Side-chain swaps in a nanobody against SCO0607 family lipoprotein

The target is SCO0607 family lipoprotein from an unclassified Streptomyces.

Target sequence: MKDAICRGGEYPVMTVGGTGSACVSDGKPPPEGFTRYPDGKVPEHVDDSWDVYWRTHTLDDKGTIIDAPAPR

Starting nanobody, numbered sequentially along the chain: QVQLVESGGGSVQAGGSLRLSCAASGYTSDTYLMAWFRQAPGKGDERVAVIAISTGITNYADSVKGRFTISQDNAKNTVYLQMNSLKPEDTALYYCASWESSFFRPPEYNWGQGTQVTVSS

The two are predicted to dock like this:
Amino acid sequence: MKDAICRGGEYPVMTVGGTGSACVSDGKPPPEGFTRYPDGKVPEHVDDSWDVYWRTHTLDDKGTIIDAPAPR
Amino acid sequence: QVQLVESGGGSVQAGGSLRLSCAASGYTSDTYLMAWFRQAPGKGDERVAVIAISTGITNYADSVKGRFTISQDNAKNTVYLQMNSLKPEDTALYYCASWESSFFRPPEYNWGQGTQVTVSS
């Protein structure tokens, strides 16, 4: 229903240890502090089920899914 | 300016129910999320429940799944937390937060002041 999470020619990335996200041009690696979403858990549209999931969950530095840290 | 006002806290015996409200003002669209957090004495903050306003999609902490329900009333710009089967360990200051949907950076949270929930044995 909502707009696609990234436009054509881009792929989504998530913050390691946080709840931010970004779009990265195809062919470029994730910026420092970001990683690709795990296979099968990739948001496709703004505020879809996986987008909401990753606003409350994150990956630690070993790639394990953990609750996102409290912001304060 | 976005403002959040919580209400509905109080004291209840274990097994009881309460409904919290968080009224939002200052949003001009539905492209934001709201969440309930809680802070119990001697514990860090815990995310309790989240709702994306535009889609109605929710997520919950495992400790409250099946007992708590987050919902919204778009006409009133208000979200609710229905808390059933309350336990003493649910005792905490409950506060709401909101943030804009964003793909590019950590959210800038707007915070309510909180409402106390006390569950006695």
């Amino acid at each position: 229903m909502k707009d696609a999470i990234c436009r054509g020619g881009e792929y989504p990335v998530m913050t390691v240890g946080g709840t931010g996200s970004a779009c990265v041009s195809d062919g470029k690696p994730p910026p420092e502090g970001f990683t690709r979403y795990p296979d099968g858990k990739v948001p496709e549209h703004v505020d879809d089920s996986w987008d909401v999931y990753w606003r409350t969950h994150t990956l630690d530095d070993k790639g394990t899914i953990i609750d996102a840290p409290a912001p304060r | 300016q976005v403002q959040l006002v919580e209400s509905g806290g109080g004291s209840v015996q274990a097994g009881g129910s309460l409904r919290l409200s968080c009224a939002a003002s200052g949003y001009t669209s539905d492209t934001y999320l709201m969440a309930w957090f809680r802070q119990a004495p001697g514990k860090g903050d815990e995310r309790v429940a989240v709702i994306a306003i535009s889609t109605g999609i929710t997520n919950y902490a495992d400790s409250v799944k099946g007992r708590f329900t987050i919902s919204q009333d778009n006409a009133k710009n208000t979200v609710y937390l229905q808390m059933n089967s309350l336990k003493p360990e649910d005792t905490a200051l409950y506060y709401c937060a909101s943030w804009e949907s964003s793909f590019f950076r950590p959210p800038e949270y707007n915070w309510g002041q909180g409402t106390q929930v006390t569950v006695s044995s």

All structures and effects described here are computed predictions, not measurements.

1. The first mutant is I57V+S101K+F103M. In the starting binder, I57 in CDR2 lies against target D48, S49 and V52. In CDR3, S101 hydrogen-bonds to target D47, while F103 rests on target I5 and V46 and bonds through its backbone to S21. Benchmarked against the start, the mutant ranks far higher for predicted binding and becomes the template for further swaps. The pose shifts, with V57 keeping the same partners and M103 settling on target S21 and A22. K101 forms a salt bridge with target D51, hydrogen-bonds to S21 and lies along R55. The charge pair is a plausible contributor, but the swaps cannot be credited separately.

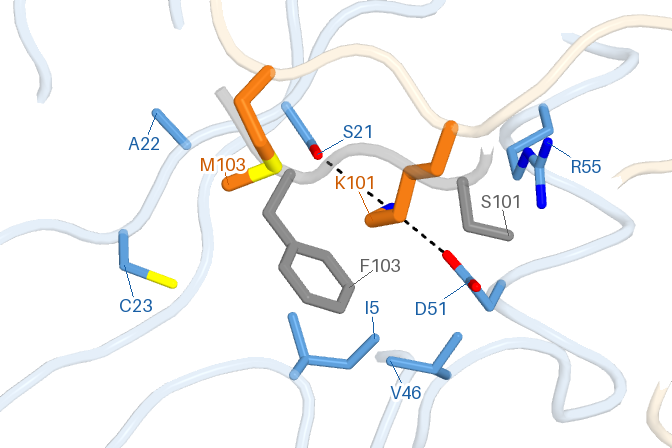
F103M and S101K near target I5, S21, A22, V46, D51 and R55, with old side chains gray, new ones orange and target residues blue. In every panel, a dashed line is a polar contact in that particular model; the text counts only contacts that most of the models share.

2. F104Y alters a CDR3 residue that pairs backbone to backbone with target S21 and touches A22 and F34. Predicted binding rises, and the swap joins the template. Y104 keeps the S21 pairing and the A22 contact, leaves F34, and hydrogen-bonds to the backbone of target C23. The added hydroxyl probably helps anchor the ring beside this strand.

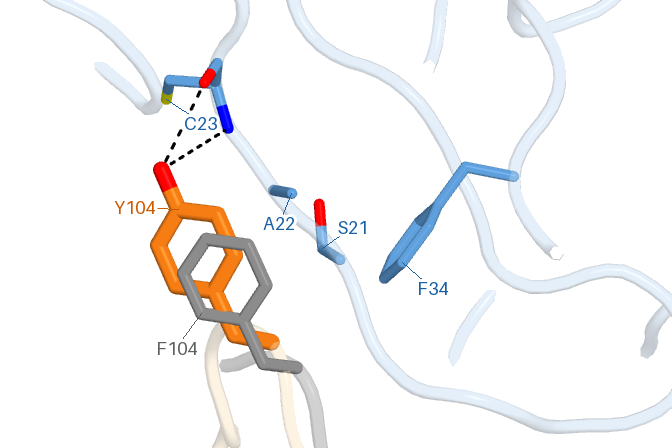
F104Y with target S21, A22, C23 and F34.

3. T31L+N59R+Y109G spans all three CDRs. Binder T31 only grazes target K2, D47 and R55, and N59 is similarly peripheral to target V52, Y53 and T56. Y109 hydrogen-bonds to target T19 and rests on P71. In the model, this looks like a far worse binder than the template, which is retained. No reliable pose emerges. Losing the tyrosine is a reasonable suspect, though the larger side chains at 31 and 59 could also interfere.

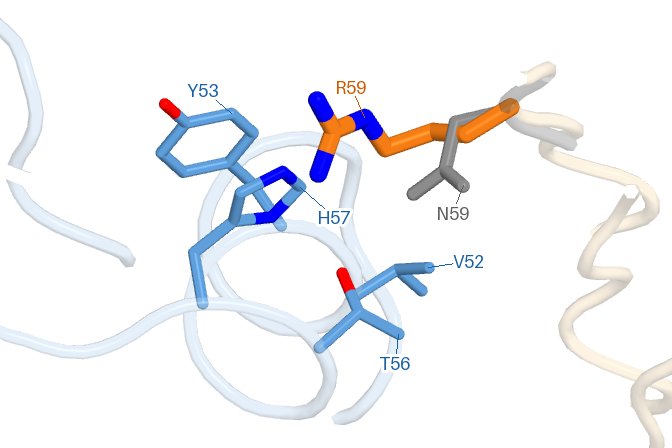
N59R, laid onto the template's pose, with target V52, Y53, T56 and H57.

4. R105Y replaces a CDR3 arginine that just brushes target G20. The mutant is predicted to bind far less strongly than the template and is dropped. Y105 finds no lasting partner, while binder Y104 loses its bond to target C23 and K101 loses a contact with target V46. The arginine may support the loop's shape, since its own slight contact does not explain the loss.

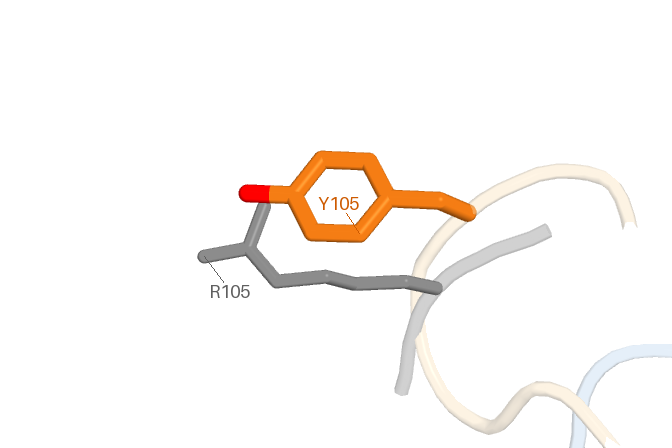
R105Y, with no target residue close enough to be drawn.

5. S102A removes a hydroxyl from a CDR3 residue whose backbone pairs with that of target S21. The mutant ranks about level with the template for predicted binding, so serine stays. A102 makes the same main-chain bond, which suggests that the hydroxyl is dispensable.

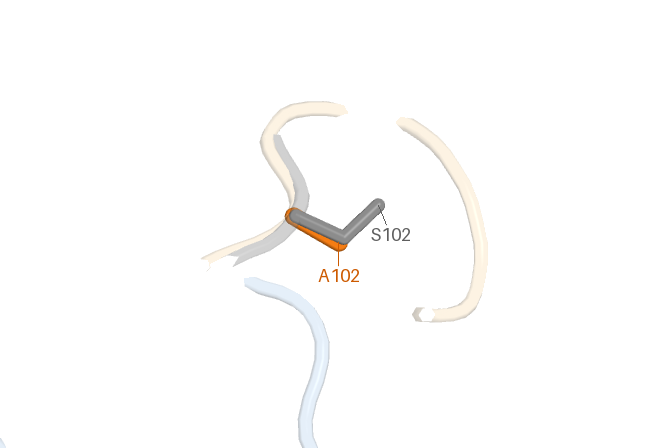
S102A, with no target residue near enough to be shown.

6. E100Q neutralizes a CDR3 glutamate at the fringe of target R55. Computed binding stays about level, and the template is unchanged. Q100 is just as marginal a neighbor of R55, so the opposite charges apparently contribute little in this geometry.

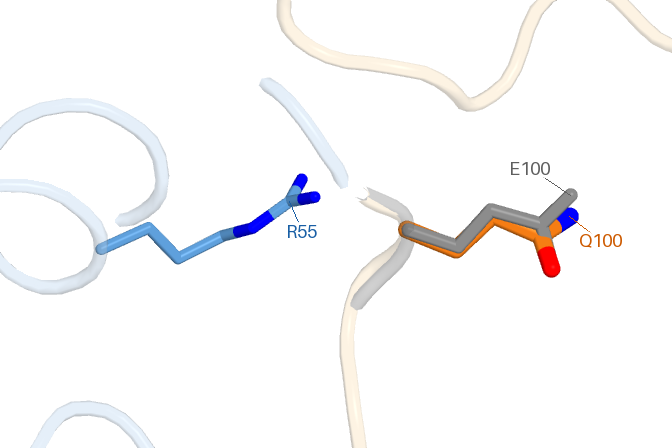
E100Q beside target R55.

7. K101G removes the CDR3 side chain that lies against target V46, D51 and R55 and forms the salt bridge with D51. The mutant is modelled as a far worse binder, and lysine is kept. G101 scarcely reaches R55. Lysine probably serves twice over, with its hydrocarbon stem providing packing and its charged tip meeting the aspartate. Glycine offers neither and may also loosen the loop.

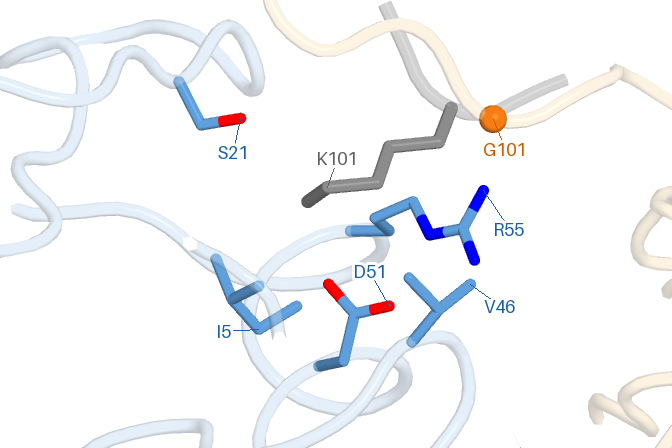
K101G with target I5, S21, V46, D51 and R55.

8. The next mutant is L33N+W99F+K101G. Binder L33 in CDR1 sits on target V52 and R55, W99 in CDR3 bonds to R55 through its backbone, and K101 pairs with target D51. The mutant is expected to bind far less strongly than the template and is set aside. The pose shifts, N33 hydrogen-bonds to R55, F99 leans on it, and the D51 bridge disappears. Binder E46 also comes close to the like-charged target D67. Because K101G alone causes a large loss, the other swaps cannot be judged here.

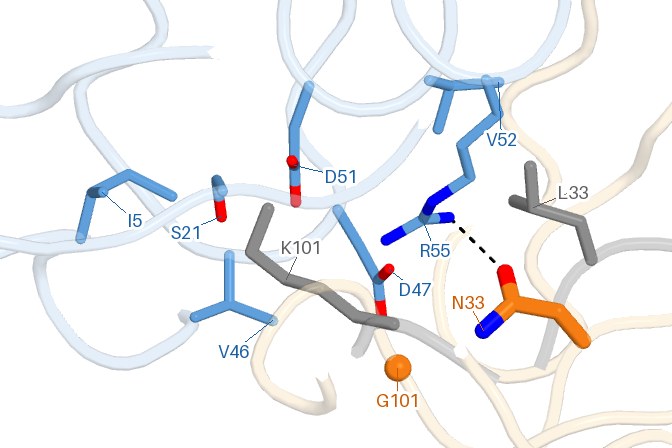
K101G and L33N with target I5, S21, V46, D47, D51, V52 and R55.

9. L33E puts an acid in place of the leucine that touches target V52 and R55. Against the template, it ranks far lower for predicted binding and is not adopted. The model cannot place the binder with confidence. Although glutamate might pair with R55, this spot likely suits a nonpolar group, and target D47 is nearby to repel a negative charge.

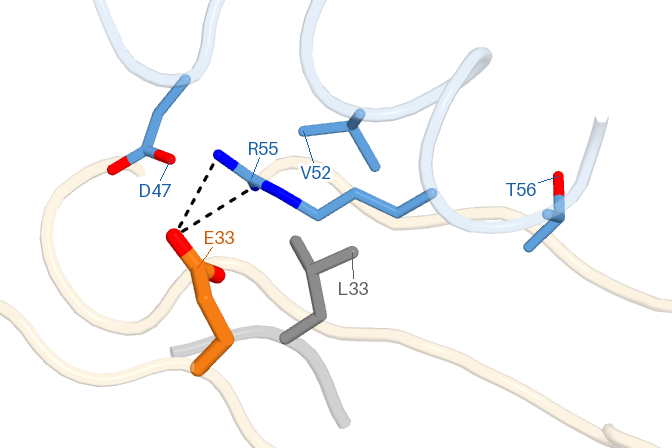
L33E with target D47, V52, R55 and T56.

10. E100S shortens the binder glutamate that skirts target R55. Predicted binding is essentially unchanged, and the template keeps E100. Serine also makes only glancing contact. Together with E100Q, this suggests that neither charge nor length matters much here.

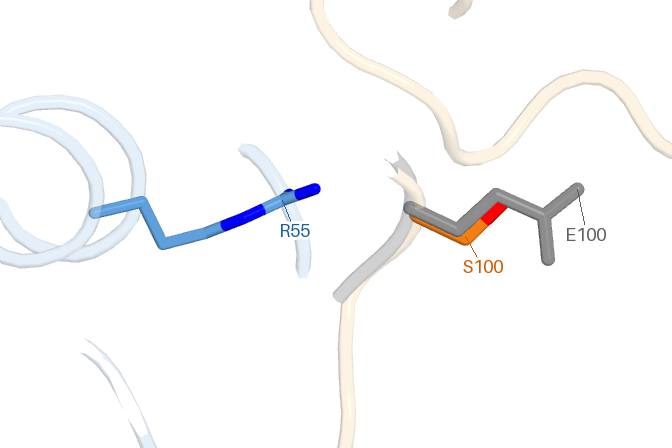
E100S beside target R55.

11. L33A trims the binder leucine lying on target V52 and R55 to a methyl group. The mutant looks like a far worse binder in the prediction and is discarded. A33 holds no steady contact with the target, and binder D30 loses its salt bridge to target K2. Alanine is probably too short to fill the space beside R55.

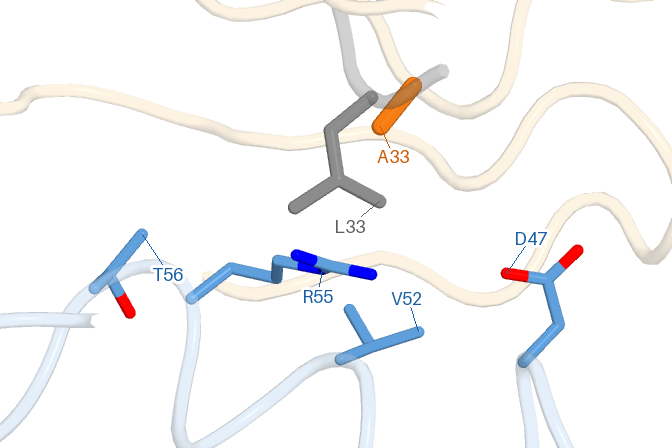
L33A with target D47, V52, R55 and T56.

12. S102T adds a methyl branch to the binder serine whose backbone bonds to target S21. The mutant is computed to bind about as strongly as the template, which stands. T102 gives up that bond and only skims target G20 and S21, while binder K101 gains a hydrogen bond to S21. One bond may compensate for the other.

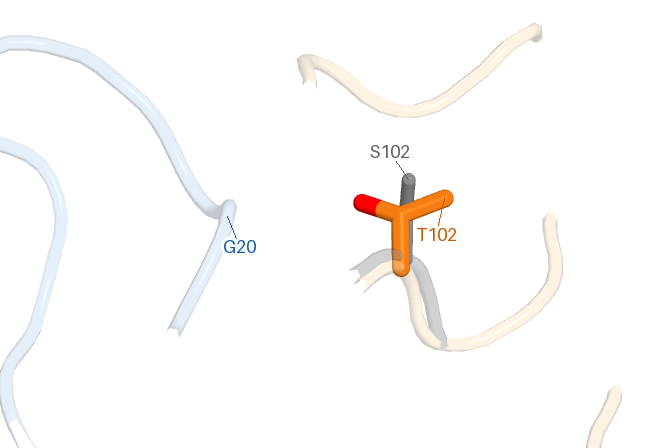
S102T near target G20.

13. V50M lengthens a CDR2 side chain that rests on target T56. Compared with the template, it ranks far lower for predicted binding, so valine remains. No dependable pose is found. The fit against the target's helix may be too close to accommodate methionine.

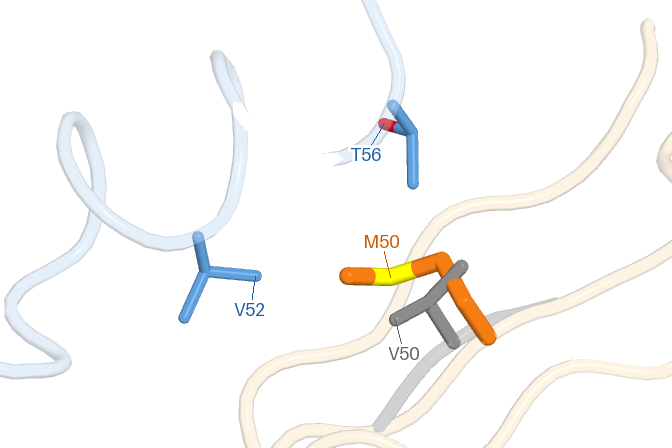
V50M with target V52 and T56.

14. L33V puts a shorter, beta-branched residue where the binder leucine touches target V52 and R55. Predicted binding rises, and the mutant becomes the template. V33 touches only R55, but binder V50 now reaches target V52, W99 lies against target R55, and R47 against target H57. Some hydrogen bonds are lost, including that from W99's backbone to R55. Valine seems small enough to let its neighbors close in, while keeping the nonpolar contact that alanine cannot make.

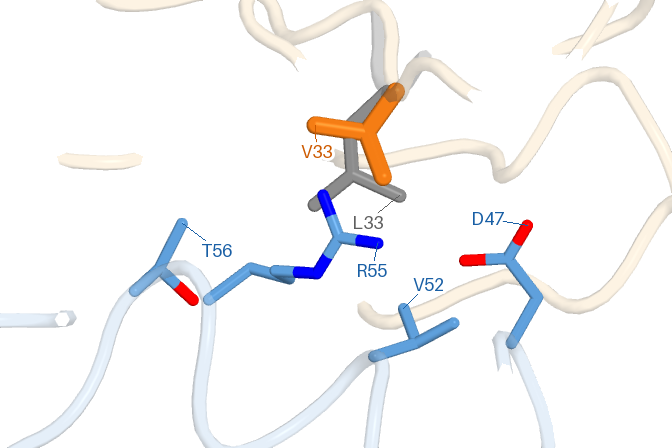
L33V with target D47, V52, R55 and T56.

15. W99Q replaces the CDR3 tryptophan that now covers target R55 and T56. The modelled mutant looks like a far worse binder than the template and is not kept. Q99 hydrogen-bonds to target T19 and, through its backbone, to R55. However, the ring's packing is gone, as are the contacts of binder V50 with target V52 and binder R47 with target H57. The new polar bonds apparently cannot replace a broad aromatic surface.

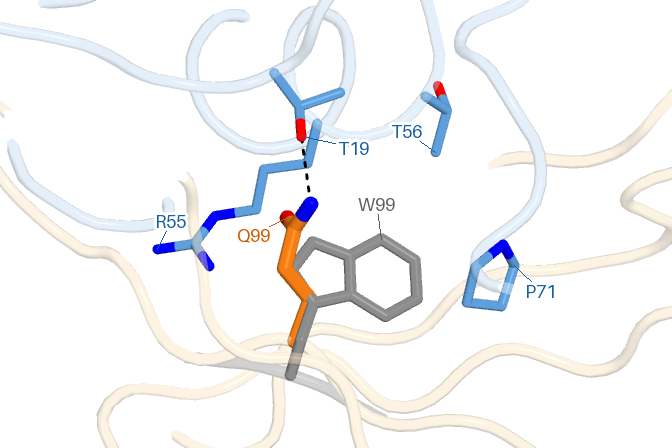
W99Q with target T19, R55, T56 and P71.

16. E100Q+K101I+Y104H lies wholly within CDR3. Binder E100 hardly meets target R55, whereas K101 contacts target I5, D51 and R55 and forms the D51 salt bridge. Y104 engages the target strand from S21 to C23. The mutant is predicted to bind far less strongly, and the template is retained. Its pose is unresolved. Since E100Q alone made little difference earlier, suspicion falls on the lost lysine charge, the lost tyrosine, or both.

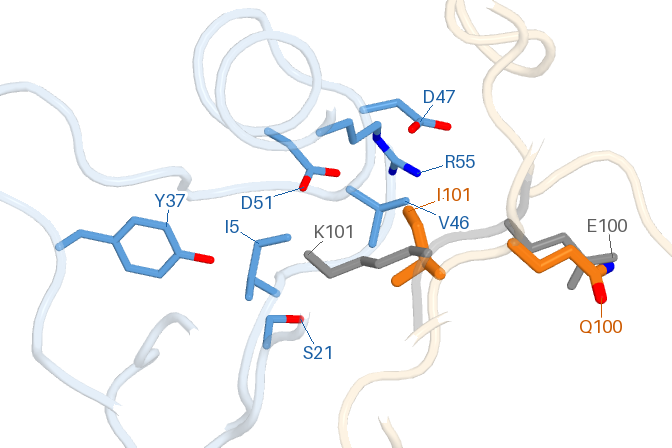
K101I and E100Q with target I5, S21, Y37, V46, D47, D51 and R55.

The best design is mutant 14, which carries L33V+I57V+S101K+F103M+F104Y. It ranks far above the start for predicted binding, and its interface is modelled with confidence.

Final sequence: QVQLVESGGGSVQAGGSLRLSCAASGYTSDTYVMAWFRQAPGKGDERVAVIAISTGVTNYADSVKGRFTISQDNAKNTVYLQMNSLKPEDTALYYCASWEKSMYRPPEYNWGQGTQVTVSS

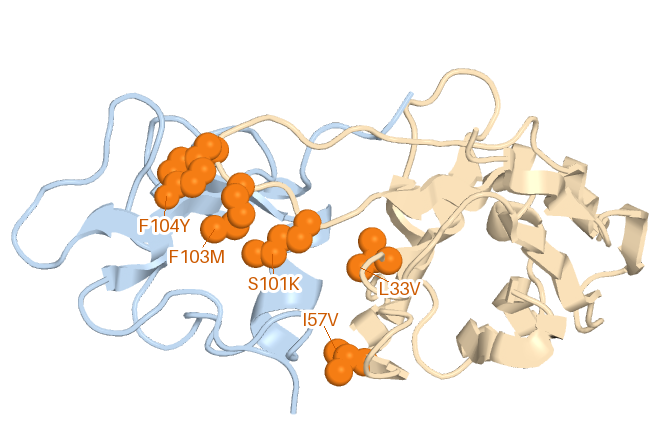
The final complex, with the target pale blue, the binder pale orange and side chains that differ from the start as orange spheres.

Against the target's helix from D51 to T56, the predictions favor a lysine at binder position 101 to pair with D51, a tryptophan at 99 to cover R55 and T56, and compact valines at 33 and 50. Along the target strand from S21 to C23, they favor backbone pairing and a tyrosine at binder position 104. Binder R105 is worth keeping despite its slight contact, whereas positions 100 and 102 tolerate the swaps tried.

The modelled interface also draws on contacts never tested singly. The binder's CDR2 meets target D47, and binder F37, Y109 and W111 gather around target P71. Binder D30, D45 and R47 form salt bridges with target K2, R72 and D67, respectively.

The predictions argue against alanine or glutamate at binder position 33, methionine at 50, glutamine at 99, glycine at 101 and tyrosine at 105. Overall they favor close nonpolar packing around the target's helix, supported by a well-placed charge pair.